Nanobody mutations against a phosphopantetheine-binding protein

The target was a phosphopantetheine-binding protein, or possibly one domain of it. Its site was a patch of helices and adjoining loops that mixed nonpolar and acidic side chains.

Target sequence: MDETMQVIHRYIMSRDDDLKEEVGLDDDLFASGILDSMGLLGLVSHLEDVYQTNIDLSEIDIDKISTIRKISLELVPTTSAE

Starting nanobody: EVQLVESGGGLVQAGGFLRLSCELRGSSSSANDMAWFRQAPGKEREFVAGMGSRTYYGEFVKGRFTISRDNAKSTVYLQMSSLKPEDTAIYFCARIIPEPDGTTLKLSYYWGRGTQVTVSS

All structures and binding effects described here were computed, and none was measured. Numbering runs sequentially along each chain rather than by an antibody scheme. Each mutant was made from the working design, meaning the best so far, and compared with it. Mutated positions always belong to the binder.

1. R54K and E59N changed CDR2, where R54 lay against target D16 and E59 hydrogen-bonded to target H46, close to the like-charged D49. The predicted binding verdict was favorable, and this mutant became the working design. K54 formed a salt bridge with D16, while N59 hydrogen-bonded to H46 and D49. Better charge pairing and relief of repulsion could both have contributed.

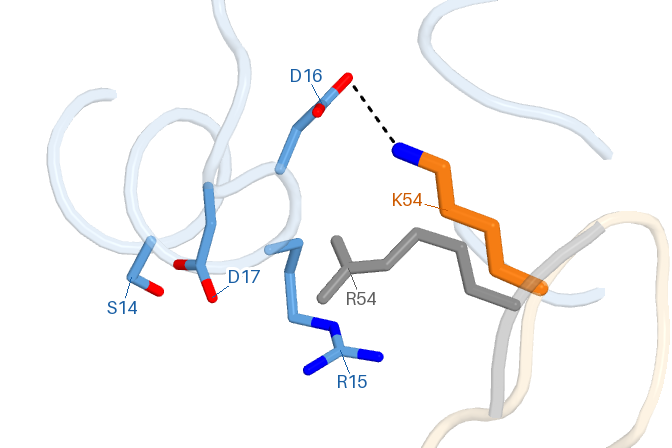
R54K beside target R15 and D16, with the old side chain gray, the new one orange and target residues blue. These views use one predicted model apiece and draw its polar contacts as dashes; some don't hold up in repeat predictions, and the text doesn't count them.

2. I96W, T104M and L105A altered CDR3 residues that rested, respectively, on target M38 and L41, on D61, and on I62. In the prediction, the variant performed worse than the working design. W96 lay against S37 instead, M104 only grazed I62, and A105 held I62 through a backbone hydrogen bond. Lost nonpolar packing probably outweighed the new contacts.

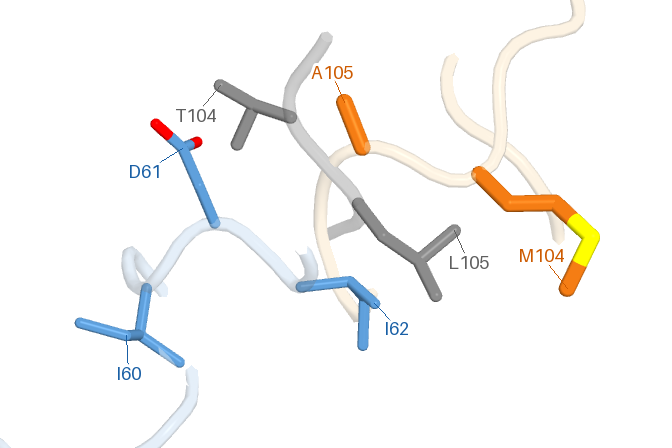
L105A and T104M with target I60, D61 and I62.

3. G52I and Y56R replaced a CDR2 glycine that skimmed target D36 and M38 and a tyrosine lying on M38 and G39. The pair appeared highly detrimental to predicted binding. No reliable pose emerged, so crowding at 52 and loss of the ring at 56 were only possible causes.

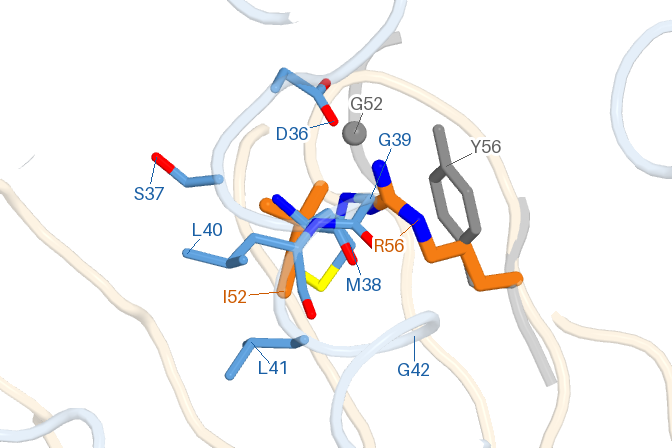
Y56R and G52I laid onto the earlier pose, near target D36, M38 and G39.

4. G52A came with L107E in CDR3, where the leucine lightly touched target S37, L40 and S58. On this prediction, the mutations would make binding much weaker. The complex could not be modelled with confidence. A carboxylate beside nonpolar L40 may have been costly, although the alanine was not tested separately.

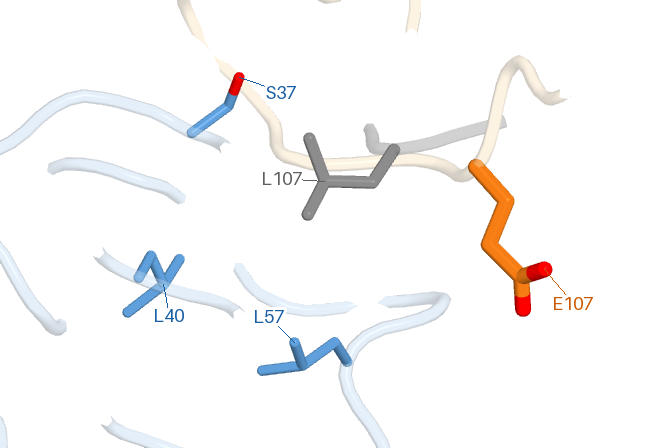
L107E with target S37, L40 and L57.

5. Y56Q and L105Y exchanged the ring on target M38 and G39 and the leucine on target I62. Together they weakened modelled binding. Both new residues kept those partners, and Y105 added a backbone hydrogen bond, but binder F47 lost target S45 and binder T55 lost target R15. Glutamine perhaps covered the surface less well than a ring.

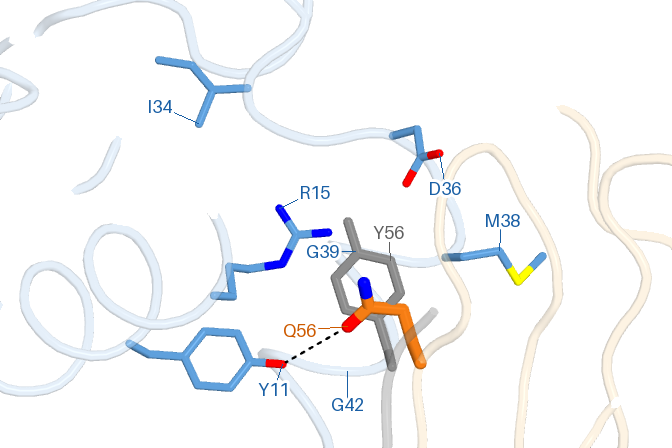
Y56Q with target R15, M38 and G39.

6. Y56K, T104S and L105N put polar side chains at positions that contacted target M38 and G39, D61, and I62, respectively. The computed verdict was strongly unfavorable. No dependable pose was found, plausibly because nonpolar surface had been stripped from two loops at once.

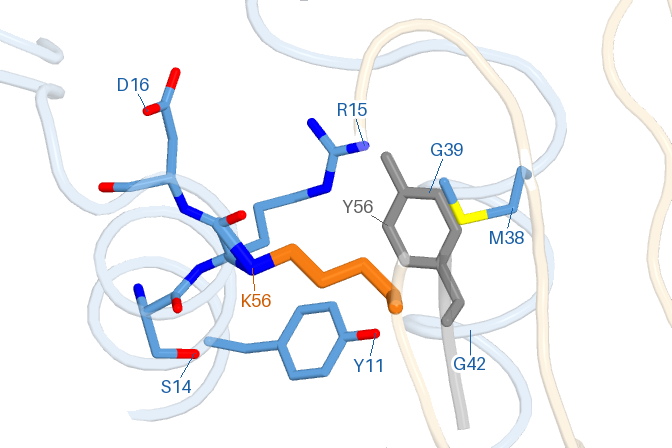
Y56K with target Y11, R15, M38 and G39.

7. G52S and S53R changed the glycine skimming target D36 and M38 and the serine hydrogen-bonded to D36. The variant was predicted to outperform the working design and replaced it. S52 took over hydrogen bonding to D36 and settled against M38, while R53 only brushed D36. Binder K106 also gained a salt bridge with target E59. A small hydroxyl at 52 seemed to suit both of its neighbors, though neither mutation was isolated.

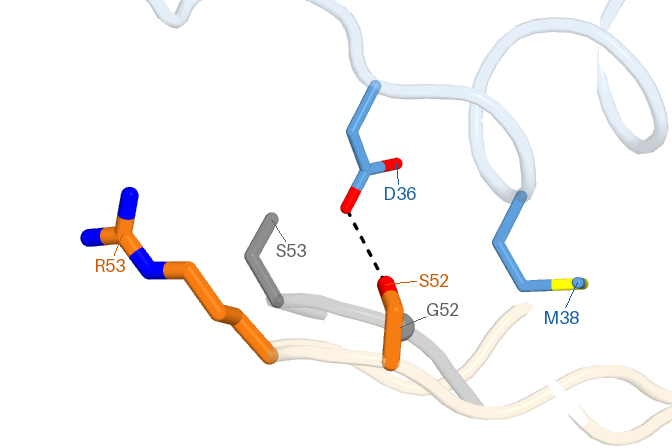
G52S and S53R with target D36 and M38.

8. Y56K was paired with T104I, replacing the tyrosine on target M38 and G39 and the threonine on target D61. This combination appeared very harmful to modelled binding. It gave no trustworthy pose, and the lysine it shared with mutant 6 was the likelier cause.

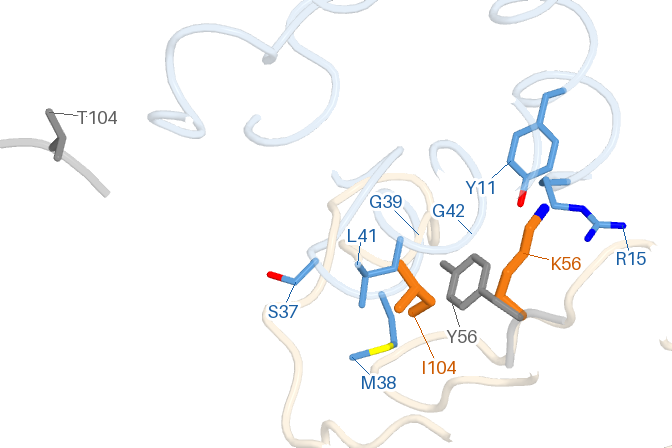
Y56K and T104I laid onto the earlier pose, with target M38, G39 and L41.

9. M34L in CDR1 and M51W in CDR2 changed residues at the fringe of target M38, while N59M replaced the hydrogen-bonding partner of target H46 and D49. On this prediction, binding would be far weaker. The pose shifted, M59 merely leaned on H46, and binder L105 lost its backbone bond to target I62. Methionine could not replace the amide's hydrogen bonds, and the bulky tryptophan may have disturbed the loop.

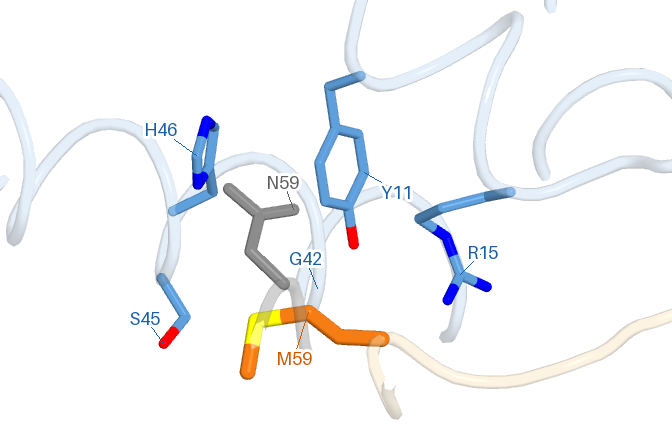
N59M near target S45 and H46, with the old binder laid onto the new pose.

10. Y56K alone replaced the ring covering target M38 and G39. It sharply weakened predicted binding, leaving no credible pose. This substitution was therefore enough to do the damage without companions. A flexible, charged chain presumably made a poor cover for methionine and glycine, and the nearby target R15 may have repelled it.

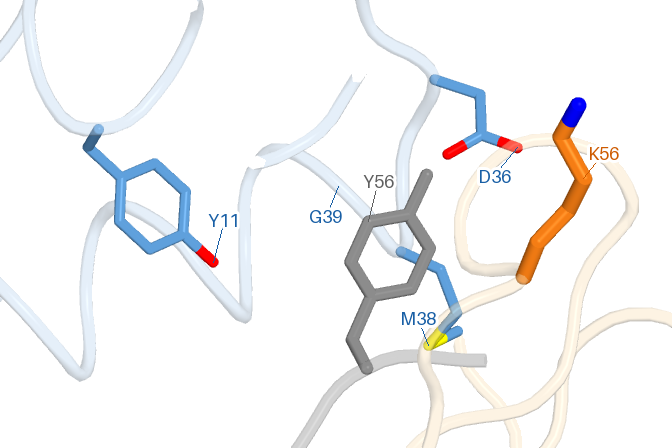
Y56K laid onto the earlier pose, with target Y11, D36, M38 and G39.

11. Y56R and L105V changed the same tyrosine and the leucine that gripped target I62 through side chain and backbone. The predicted verdict was heavily against the pair. Again the binder could not be placed reliably. Arginine probably shared lysine's drawbacks at 56, and the effect of valine remained unknown.

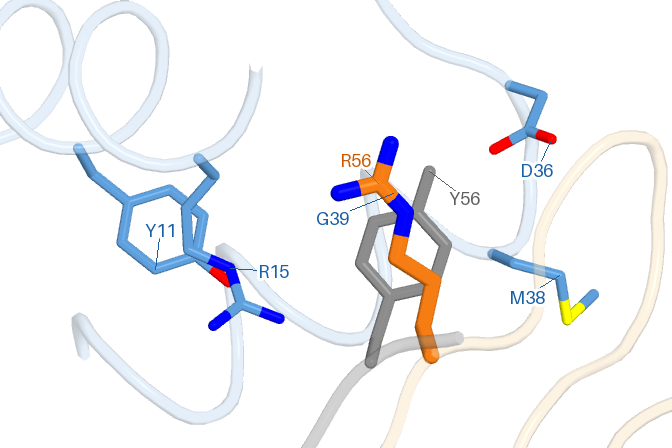
Y56R with target R15, M38 and G39.

12. Y56A and P98D replaced the ring on target M38 and G39 and a CDR3 proline that grazed target S37 and I62. In the model, the variant performed far below the working design. A56 kept M38 but lost G39, D98 hydrogen-bonded to S37, and binder I96 let go of target L41. Since uncharged alanine also came with a loss, the ring itself probably mattered, though an aspartate near target D36 may have hurt too.

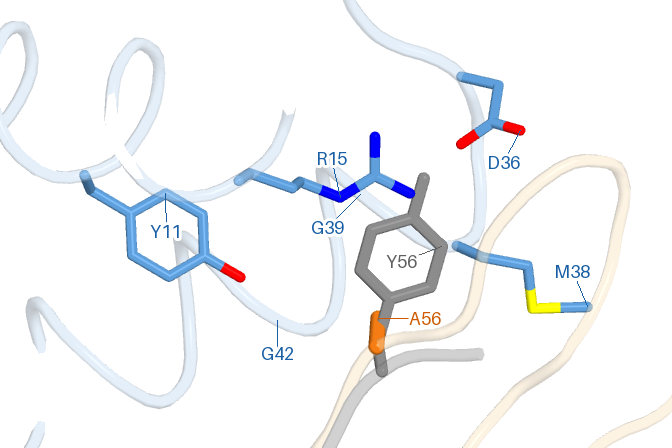
Y56A with target M38, G39 and G42.

13. G50F and P98I enlarged a CDR2 glycine at the edge of target M38 and the proline near target S37 and I62. They appeared severely detrimental to computed binding. With no convincing pose, contacts could not explain the result, though there may have been no room for a ring at 50.

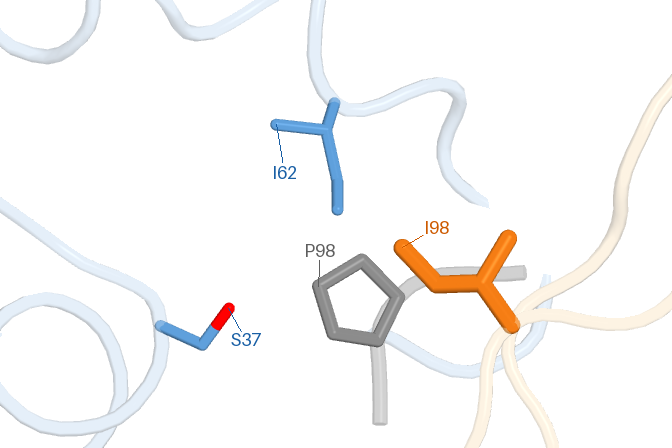
P98I laid onto the earlier pose, with target S37 and I62.

14. P98M, T104I and K106R changed CDR3, where P98 grazed target S37 and I62, T104 rested on target D61, and K106 formed a salt bridge with target E59. On this prediction, they would make binding stronger, and all three entered the working design. M98 packed against F30, S37 and I62, I104 stayed on D61, and R106 hydrogen-bonded to the backbone of S58 and E59. Methionine's flexible reach and arginine's extra donors were both plausible contributors.

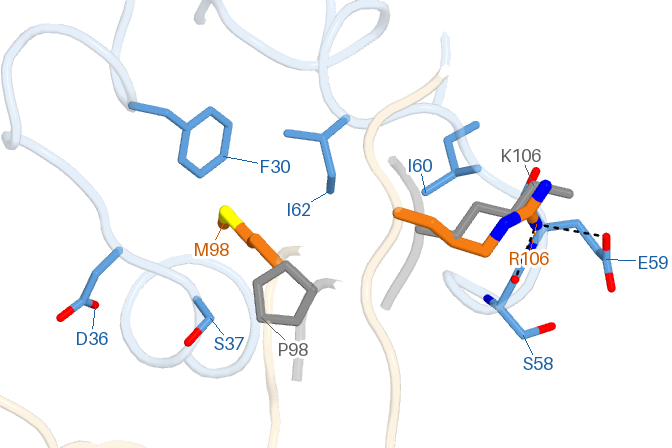
K106R and P98M with target F30, S37, S58, E59 and I62.

15. I96W and R106T replaced the isoleucine on target M38 and L41 and the arginine bonded to the backbone of target S58 and E59. They greatly weakened predicted binding. W96 spread over S37, M38, L40 and L41, but T106 made no lasting contact, and binder residues 104, 105 and 107 each lost an interaction. The larger ring may have displaced CDR3 just as the loop lost an anchor.

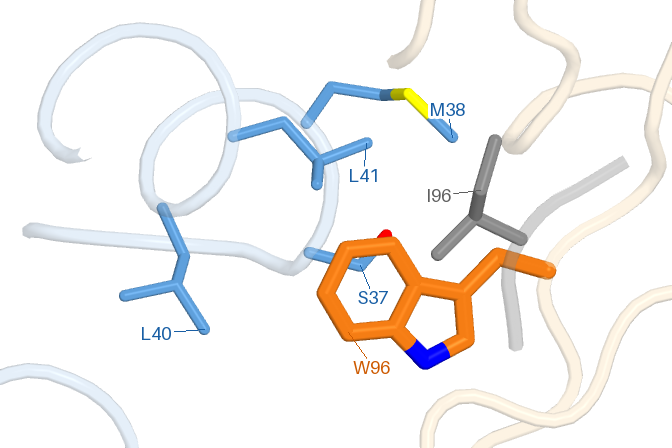
I96W with target S37, M38, L40 and L41.

16. K54L replaced a lysine that formed a salt bridge with target D16 and hydrogen-bonded to the backbone of target R15. The computed verdict was favorable, and the mutation joined the working design. L54 still lay against D16, while binder Y56 gained packing on target R15 and binder M98 on target D36. The salt bridge was evidently dispensable here, and leucine may have let the loops seat more closely.

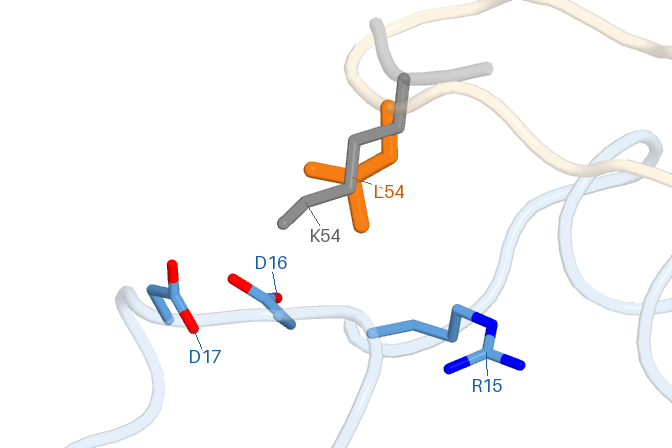
K54L with target R15, D16 and D17.

17. D33H changed a CDR1 aspartate that sat close to the like-charged target D36. The variant was predicted to perform on par with the working design and was not kept. H33 hydrogen-bonded to D36 and packed against it, but binder L105 lost a backbone bond to target D61, and binder Y109 lost target L41. The local gain and more distant losses may have cancelled.

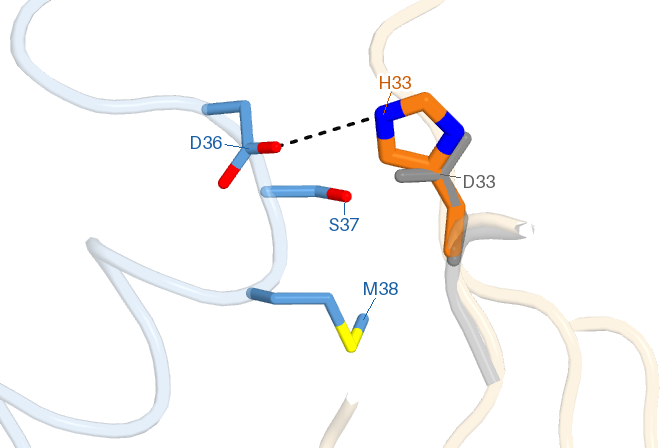
D33H with target D36, S37 and M38.

18. D33F, S52N and L107R replaced the aspartate near target D36, the serine on target D36 and M38, and a leucine now nestled among target S37, L40, L57 and I62. The set appeared strongly detrimental to predicted binding. No firm pose resulted. As in mutant 4, a charge at 107 was a suspect, but the other mutations could have contributed.

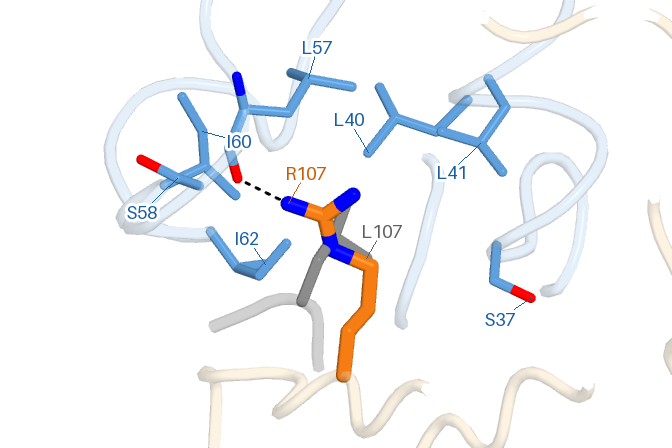
L107R with target S37, L40, L57 and I62.

The best design overall was mutant 16, which carried G52S, S53R, R54L, E59N, P98M, T104I and K106R relative to the start. It was predicted to bind far better than the starting nanobody, with a confidently modelled interface.

Final sequence: EVQLVESGGGLVQAGGFLRLSCELRGSSSSANDMAWFRQAPGKEREFVAGMSRLTYYGNFVKGRFTISRDNAKSTVYLQMSSLKPEDTAIYFCARIIMEPDGTILRLSYYWGRGTQVTVSS

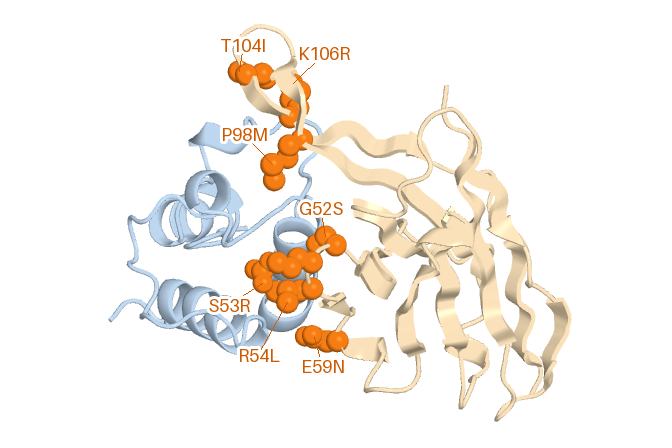
The final complex, with the target pale blue, the binder pale orange and side chains that differ from the start as orange spheres.

The predictions favored nonpolar cover for the center of this site. Binder Y56 lay over target R15, M38, G39 and G42, and every mutant that replaced it fared worse. Binder I96, F37, F47 and Y109 surrounded target L41, while the aliphatic M98, L105 and L107 gathered around target I62, with L105 also bonding to its backbone.

Around that center, the predictions favored well-placed hydrogen-bond donors: a small serine at 52 for target D36, a neutral asparagine at 59 for target H46 and D49, and arginine at 106 for target S58 and E59. In the final model, binder R53 formed salt bridges with target D16 and D18, and leucine was preferred to lysine at neighboring 54. The clearest thing to avoid was lysine in place of Y56. Other replacements at 56, charges at 107, tryptophan at 96 and bulky residues at 50 to 52 were also disfavored, though only in combination with other mutations.